Designing an antibody Fv against a bacterial polyketide cyclase

The site on this bacterial polyketide cyclase asks a binder to deal with charged and oily surface side by side. Its helices present glutamate, aspartate and lysine among hydrophobic side chains, and a neighbouring glycine-rich stretch exposes backbone. Covering the nonpolar parts displaces water from the polar groups next to them, which is costly unless the binder supplies suitable partners. The structures and binding effects described here were all computed, and none was measured.

Target sequence: MAPHRSSTLAVTIDRPWQEVYDFAAEPANMVQWAAGLGNGFDGTGLEWIARDPGGNPIRITFTARNPFGVLDHDVHVDGRVVHVALRVMPNGDGAEVTFLLLQENGMTEEEYQRDAAAVRKDLETLKALLEKAA

Starting antibody Fv: VH: EVQLLESGGGLVQPGGSLRLSCAASGLTLSEYAMTWVRQAPGKGLEWVSGIFGEGSYTYYADSVKGRFTISRDNSKNTLYLQMNSLRAEDTAVYYCAKLDYQKHNYDYWGQGTLVTVSS VL: DIQMTQSPSSLSASVGDRVTITCRSSQGNKALLAWYQQKPEKAPQSLIYALSKLQSGVPSRFSGSGSGTDFTLTISNLQPEDFATYYCQQFEYIFATFGGGTKVEIK

In silico complex, binder last:
Amino acid sequence: MAPHRSSTLAVTIDRPWQEVYDFAAEPANMVQWAAGLGNGFDGTGLEWIARDPGGNPIRITFTARNPFGVLDHDVHVDGRVVHVALRVMPNGDGAEVTFLLLQENGMTEEEYQRDAAAVRKDLETLKALLEKAA
Amino acid sequence: EVQLLESGGGLVQPGGSLRLSCAASGLTLSEYAMTWVRQAPGKGLEWVSGIFGEGSYTYYADSVKGRFTISRDNSKNTLYLQMNSLRAEDTAVYYCAKLDYQKHNYDYWGQGTLVTVSS
Amino acid sequence: DIQMTQSPSSLSASVGDRVTITCRSSQGNKALLAWYQQKPEKAPQSLIYALSKLQSGVPSRFSGSGSGTDFTLTISNLQPEDFATYYCQQFEYIFATFGGGTKVEIK
Repeated sequence: MAPHRSSTLAVTIDRPWQEVYDFAAEPANMVQWAAGLGNGFDGTGLEWIARDPGGNPIRITFTARNPFGVLDHDVHVDGRVVHVALRVMPNGDGAEVTFLLLQENGMTEEEYQRDAAAVRKDLETLKALLEKAA
Repeated sequence: EVQLLESGGGLVQPGGSLRLSCAASGLTLSEYAMTWVRQAPGKGLEWVSGIFGEGSYTYYADSVKGRFTISRDNSKNTLYLQMNSLRAEDTAVYYCAKLDYQKHNYDYWGQGTLVTVSS
Repeated sequence: DIQMTQSPSSLSASVGDRVTITCRSSQGNKALLAWYQQKPEKAPQSLIYALSKLQSGVPSRFSGSGSGTDFTLTISNLQPEDFATYYCQQFEYIFATFGGGTKVEIK
């Protein structure tokens, strides 16, 4: 299978990268910046349940805390797994947060662009939250 | 059984200093975000300060920034609030409280210690 | 900063009444909205977390709800032990903001 089209979406946050990682790595904190979690988000440890606008459950499995800035998680929808590649890394005295978006088989151009816009907005929200502490 | 016990409150003149302690039992303070919340007599609750991320990150309300310092001693399992340049408006009962990261609420509170700043 | 406006500041009610307390936030993040109960001379106690979920040991006559920036705490069939002051609370990042409180008094 040939590689999919991809977009690397990123935000630079003017806060220490470990502070950014510690906040973003706690799944419960995601409700503050990930807009898609507004219909409910519950769980313990690494296994969480979000809800779509119709109230249907969406299972999310998180990567354990790690020293490498990995925030990857798996979203289980309609019998398939969507892997989210999300990372925090040092950028000088600040942080770079990156999201790798893939246009997987069956994703329309409209869906791909909609997802990209939603991710950009979520990353900007995260940036605004963290930089308020400055 | 989790217990938080504040101490160190008392009467102090404006401009003075006071150090509050919060001794914990039944939990390891270094594992949790800890917070000071105060309540002036007859008034509401006001968040004062928090310590997060294994003690690496400290945060303050604007009303106390530069005058108060939150810290903890892991070997004594005790949280501290050093209060300098005290003002009359700092008069309050001071509570320590534990953040539940998953629920985003303060699930355990101490009994409080009274600080009175008066001439 | 999030501003939390709680109303009414006080209310009088009888045992058995249904009472509603309102909290308005300058920014709506209902998933982090909590309610606390505080009795005279006591520390606050957690009542509701994540907008509508009851803390362990809290009776089902308490319920929380909200839409947009408006949030409510409802006490059905008010009991003598429910006469207390109630506070809403929300986070922005790691900063907690409390509402001004609502004192529920016996009529």

Residues are numbered sequentially along each chain, rather than by an antibody scheme, and binder residues are labelled heavy or light. In the starting model, CDR-H2 lay against target E19, CDR-H3 reached target E26, A28, N29 and W48, and CDR-L1 covered target V31 and Q32. CDR-L3 met the nonpolar patch of target F23, L129, L130 and A133. Each variant made a single replacement in the running best, which at first was this starting design.

Light L32→F put an aromatic ring in CDR-L1, where the leucine had rested against target V31 and Q32. The variant scored below the running best and was set aside. Phenylalanine kept the contact with target V31 but lost the one with Q32, suggesting that a broad, rigid ring fitted this spot less well than leucine.

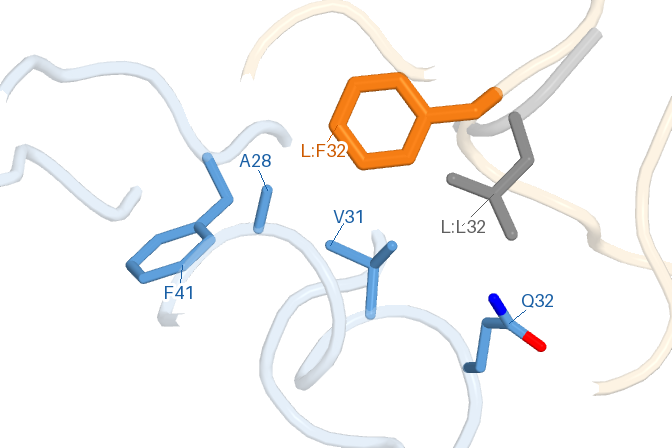
Light L32→F near target A28, V31, Q32 and F41, with the old side chain in gray, the new one in orange and target residues in blue. These views use one predicted model apiece and draw its polar contacts as dashes; the discussion ignores those that don't recur across predictions.

Heavy Y59→L replaced a CDR-H2 tyrosine that hydrogen-bonded to target E19 and lay against target A133. The replacement was predicted to be severely damaging, and tyrosine stayed. The complex could not be modelled with confidence, so there were no reliable new contacts to read. A leucine side chain cannot donate a hydrogen bond, and the likely cost was depriving the target carboxylate of a partner.

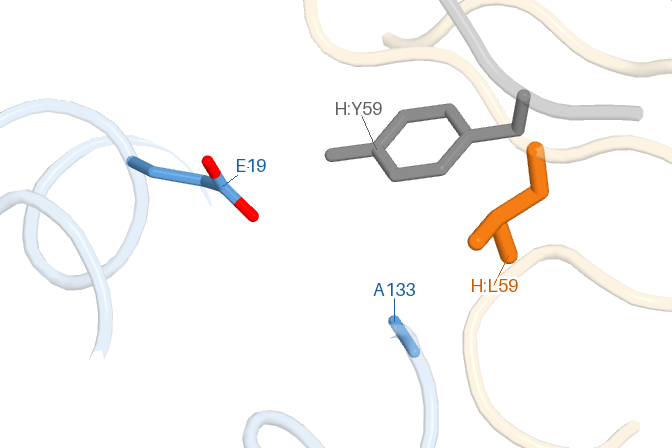
Heavy Y59→L beside target E19 and A133.

Heavy N105→S shortened a polar CDR-H3 residue that had no persistent contact with the target. This was expected to enhance affinity, and the variant became the running best. Serine made no lasting contact either, but hydrogen bonds appeared elsewhere, from heavy Q102 to the backbone of target G43 and from light N29 to the backbone of target V31. The benefit was probably indirect, with the smaller residue letting the loops settle differently against the target.

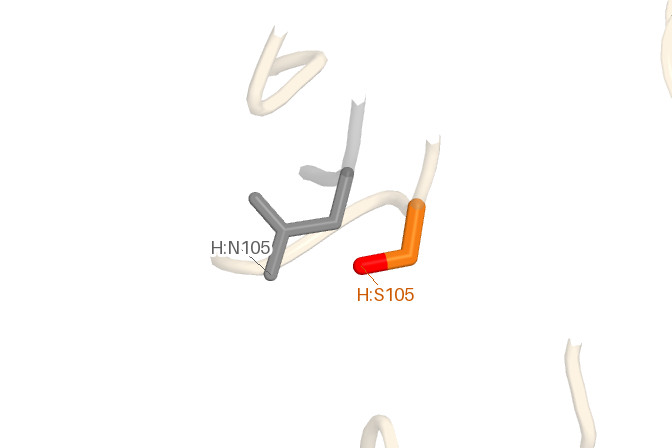
Heavy N105→S, with no target residue close enough to be drawn.

With heavy S105 carried forward, light L32→I moved the branch point of a side chain that now touched only target Q32. The variant was expected to be a weaker binder and was dropped. Isoleucine still met target Q32, and heavy Y101 gained contact with target E26, but heavy F52 came away from target F23 and heavy Q102 lost its bond to target G43. Branching closer to the backbone may have shifted the surrounding loops, even though size and hydrophobicity hardly changed.

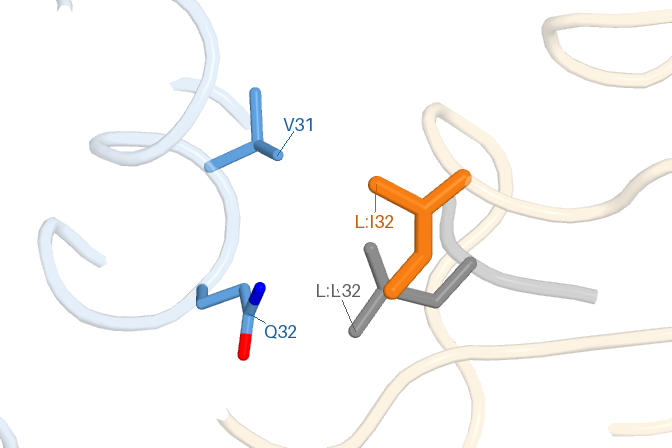
Light L32→I beside target V31 and Q32.

Light K30→L exchanged a CDR-L1 lysine, which only grazed target G38, for a nonpolar residue. The replacement was expected to reduce affinity, so lysine was retained. Leucine found no stable contact, and neighbouring light N29 lost its hydrogen bond to the backbone of target V31. Added contacts of heavy Y59 with target E19 and light L32 with target V31 did not compensate. The position probably faced mostly solvent, which suits lysine better.

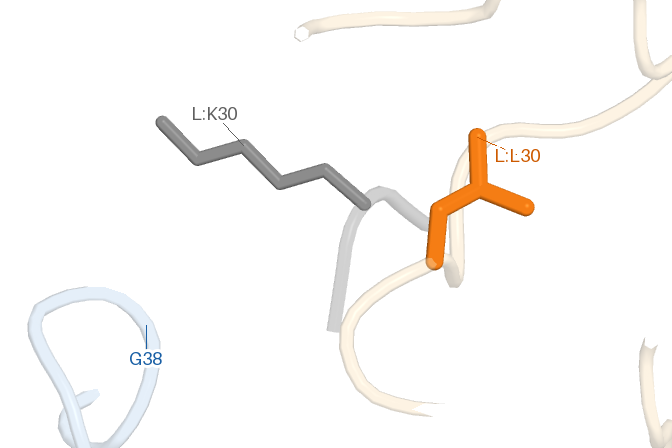
Light K30→L beside target G38.

Heavy Y59→E placed an acid where the tyrosine had bonded to target E19 and touched target A133. This variant scored far below the running best and was discarded. Its binding geometry was too uncertain to interpret. Glutamate would be expected both to remove the hydrogen-bond donor and to bring negative charge near target E19, and either could have contributed.

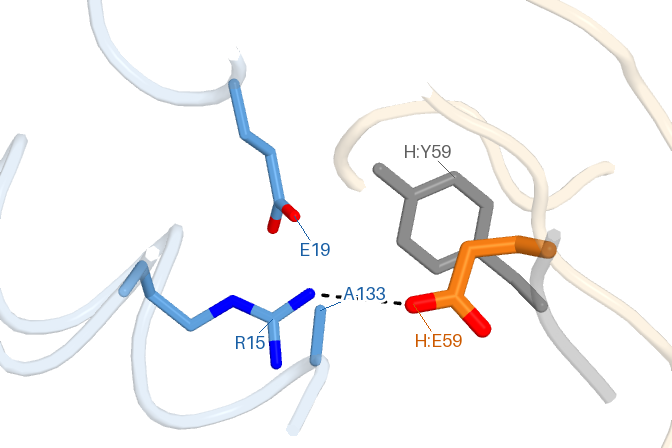
Heavy Y59→E with target R15, E19 and A133.

Heavy Y57→R altered another CDR-H2 tyrosine, one that lay across target Q18, E19 and D22 and hydrogen-bonded to the backbone of E19. It was predicted to be damaging and was not kept. Arginine formed a salt bridge with target D22 and still touched E19, but the Q18 contact and the backbone bond disappeared, as did the contact of heavy F52 with target F23. A complementary charge apparently could not repay the loss of the ring's fit along the helix.

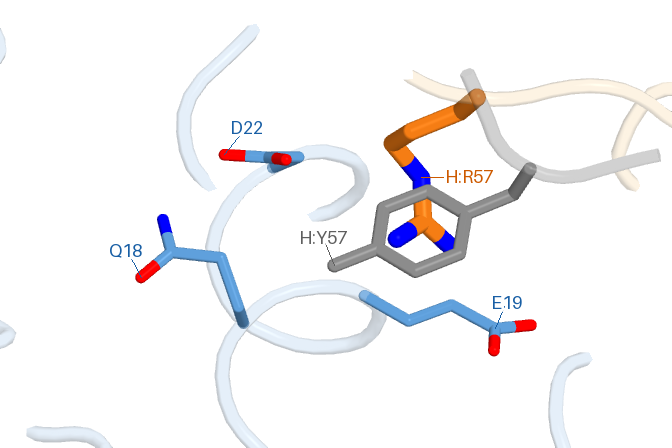
Heavy Y57→R against target Q18, E19 and D22.

Light F95→S removed a CDR-L3 ring that leaned on target K132 and A133. The replacement was predicted to be tolerated, with no clear change either way, and the running best kept phenylalanine. Serine did not engage the target, while light F91 picked up target Q32 and light E92 picked up target L129. Either the ring contributed little or these nearby adjustments made up for it.

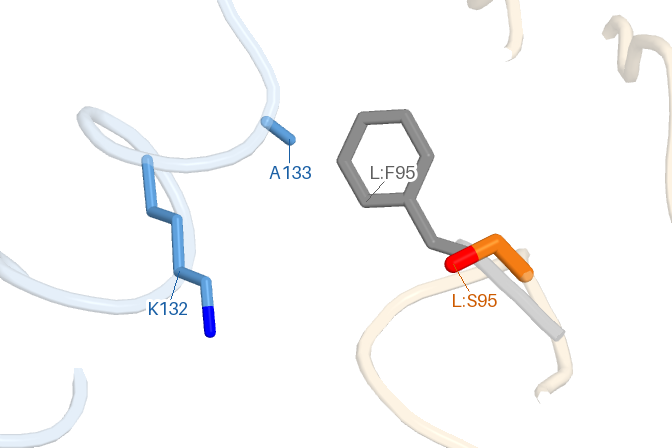
Light F95→S beside target K132 and A133.

Light N29→M replaced the CDR-L1 amide that hydrogen-bonded to the backbone of target V31. A weaker binder was expected, and asparagine remained. Methionine lay against target Q32 instead, and heavy Y101 gained target E26. The result suggested that a well-placed bond to the target backbone was worth more here than extra side-chain contact.

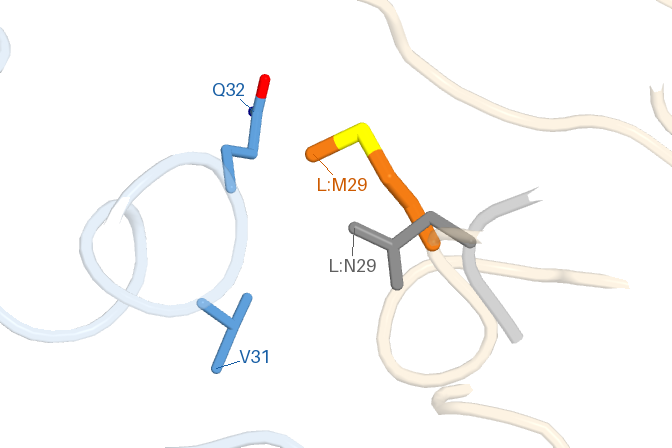
Light N29→M beside target V31 and Q32.

Light A31→K introduced a long, charged side chain in CDR-L1, where alanine had touched target V31. The variant scored below the running best and went no further. Lysine hydrogen-bonded to the backbone of target G38 but gave up V31. Light L32 gained target V31 and heavy Y101 gained target E26, while heavy Q102 and light N29 lost their bonds to the target backbone. Accommodating the charged tip seemed to cost more than its new bond returned.

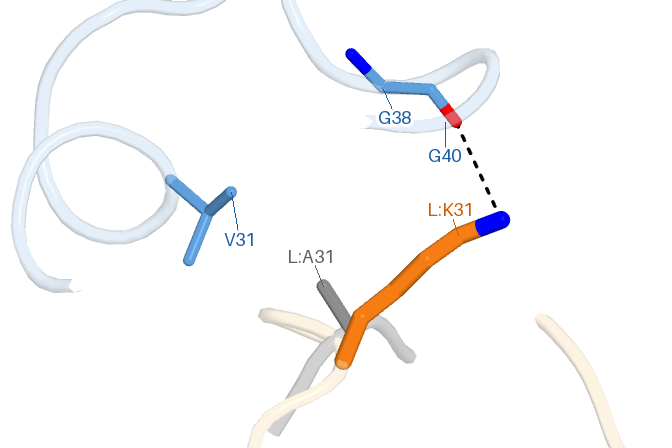
Light A31→K with target V31, G38 and G40.

Heavy Y59→M put a flexible, nonpolar chain in place of the tyrosine that engaged target E19 and A133. It was expected to reduce affinity sharply and was rejected. As with leucine and glutamate, no trustworthy arrangement of the complex emerged. Flexibility was apparently no substitute for what all three lacked, a flat ring carrying a hydrogen-bond donor.

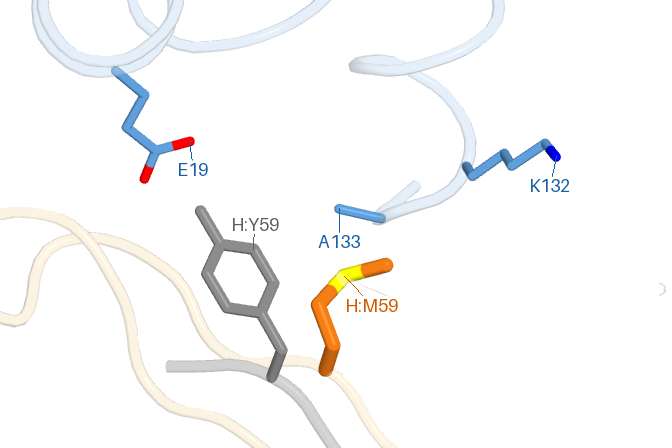
Heavy Y59→M with target E19, K132 and A133.

Light L32→H substituted a polar ring for the leucine lying on target Q32. The replacement was predicted to be damaging, and leucine stayed. Histidine touched target V31 instead. Heavy H104 switched its hydrogen bond from the backbone of target A28 to target N29, heavy Q102 lost target G43, and heavy F52 lost target F23. Despite added contact with target E26 and D42, the ring appeared to unsettle the heavy chain's fit.

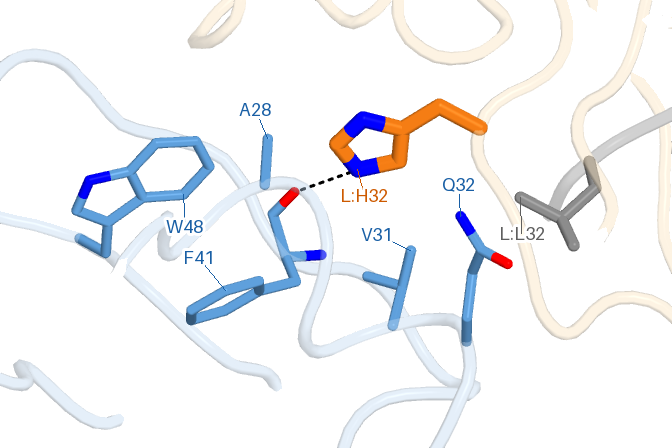
Light L32→H among target A28, V31, Q32, F41 and W48.

Light L32→Y put a larger ring in place of the same leucine beside target Q32. The variant scored below the running best, which was unchanged. Tyrosine reached target A28 and V31 and hydrogen-bonded to the backbone of target F41, yet the heavy chain lost the same contacts as it had with histidine. The ring may have competed for room with CDR-H3, so that a residue better connected in itself left a poorer interface overall.

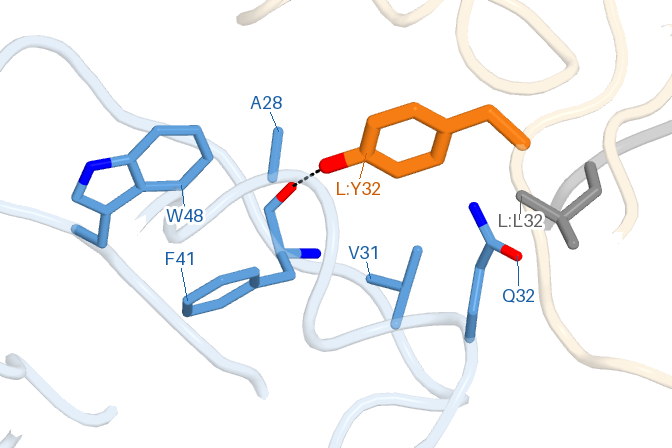
Light L32→Y among target A28, V31, Q32, F41 and W48.

Light A31→L enlarged the alanine next to target V31 while keeping it nonpolar. This was predicted to be advantageous, and the variant became the running best. Leucine held on to target V31 and extended to G38. Elsewhere, heavy Y101 gained target E26 and light E92 gained target L129, while light Y93 lost its hydrogen bond to target E19. Glycine leaves the backbone open to close approach, and leucine probably filled that space without the charge that lysine had brought.

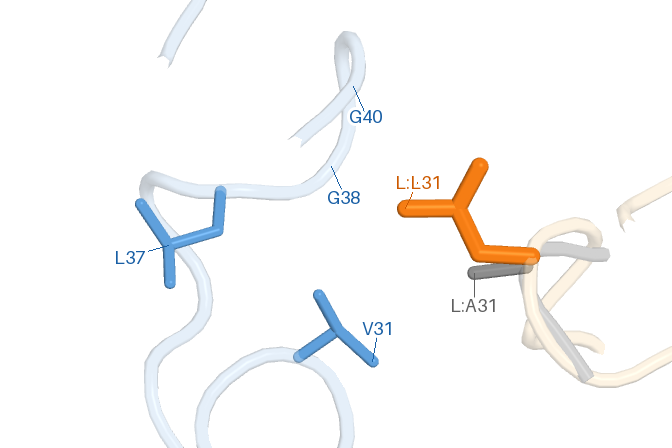
Light A31→L with target V31, L37, G38 and G40.

On the design carrying heavy S105 and light L31, heavy Y57→D replaced the tyrosine that spanned target Q18, E19 and D22 and now hydrogen-bonded to D22. The variant was expected to be a much weaker binder and was discarded. Aspartate rested only on target E19 and sat close to the like charge of D22. Lost surface contact together with repulsion would explain why it fared worse than arginine had.

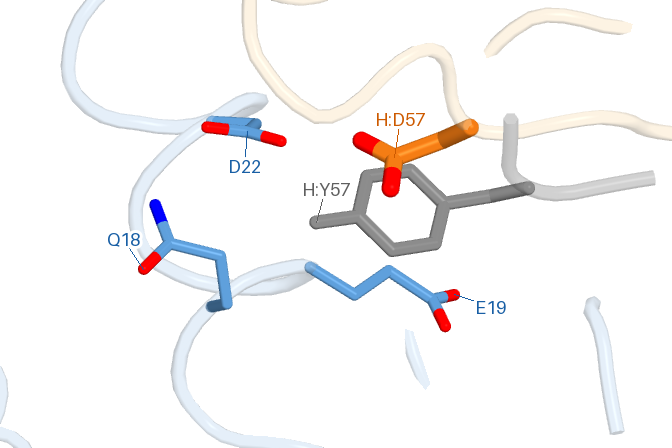
Heavy Y57→D against target Q18, E19 and D22.

Heavy Y59→H exchanged the tyrosine at target E19 and A133 for a smaller ring. It scored about level with the running best, which retained tyrosine. Histidine preserved the hydrogen bond to target E19 and the contact with A133, and added a bond to the A133 backbone. Light Y93 also regained its bond to target E19. This supported the idea that the position needed a ring able to hydrogen-bond, although the variants did not separate the ring's contribution from the bond's.

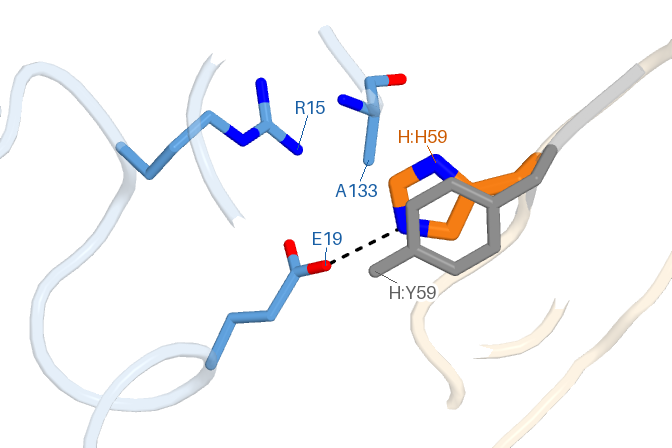
Heavy Y59→H with target R15, E19 and A133.

The best design overall combined heavy N105→S with light A31→L. It was expected to be a much stronger binder than the starting Fv, and its interface was modelled with confidence.

Final sequence: VH: EVQLLESGGGLVQPGGSLRLSCAASGLTLSEYAMTWVRQAPGKGLEWVSGIFGEGSYTYYADSVKGRFTISRDNSKNTLYLQMNSLRAEDTAVYYCAKLDYQKHSYDYWGQGTLVTVSS VL: DIQMTQSPSSLSASVGDRVTITCRSSQGNKLLLAWYQQKPEKAPQSLIYALSKLQSGVPSRFSGSGSGTDFTLTISNLQPEDFATYYCQQFEYIFATFGGGTKVEIK

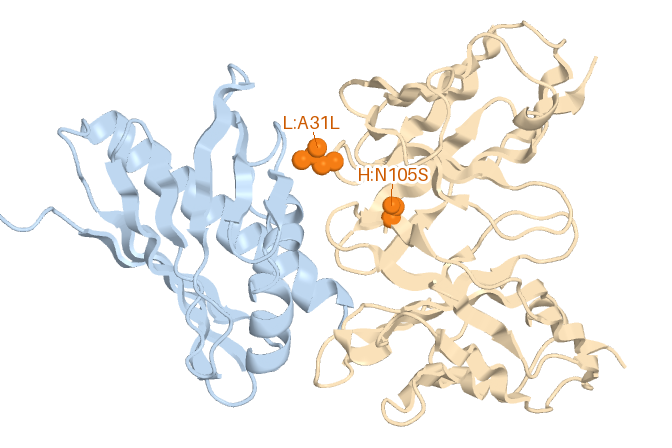
The whole final complex, with the target in pale blue, the binder in pale orange, and heavy S105 and light L31 as orange spheres.

On the acidic helix around target E19 and D22, the predictions favored aromatic residues that can donate hydrogen bonds. Heavy position 59 accepted tyrosine or histidine, and heavy position 57 preferred tyrosine to either charge tried. Around target V31, Q32 and G38, they favored leucine at light positions 31 and 32, asparagine at light 29 to bond to the backbone, and lysine over leucine at light 30. Serine was preferred to asparagine at heavy 105, away from direct contact, while light 95 could do without its ring.

The modelled interface also rested on light Y93 in the nonpolar patch, heavy F52 on target D22 and F23, backbone bonds from heavy Q102 and H104, and salt bridges from light K53 to target D42 and light E92 to target K132, though none of these positions was varied. The predictions argued most strongly against acids at heavy 57 or 59 and nonpolar, ringless chains at heavy 59. They also disfavored lysine at light 31 and rings or isoleucine at light 32, where local contacts came at the expense of hydrogen bonds elsewhere in the interface.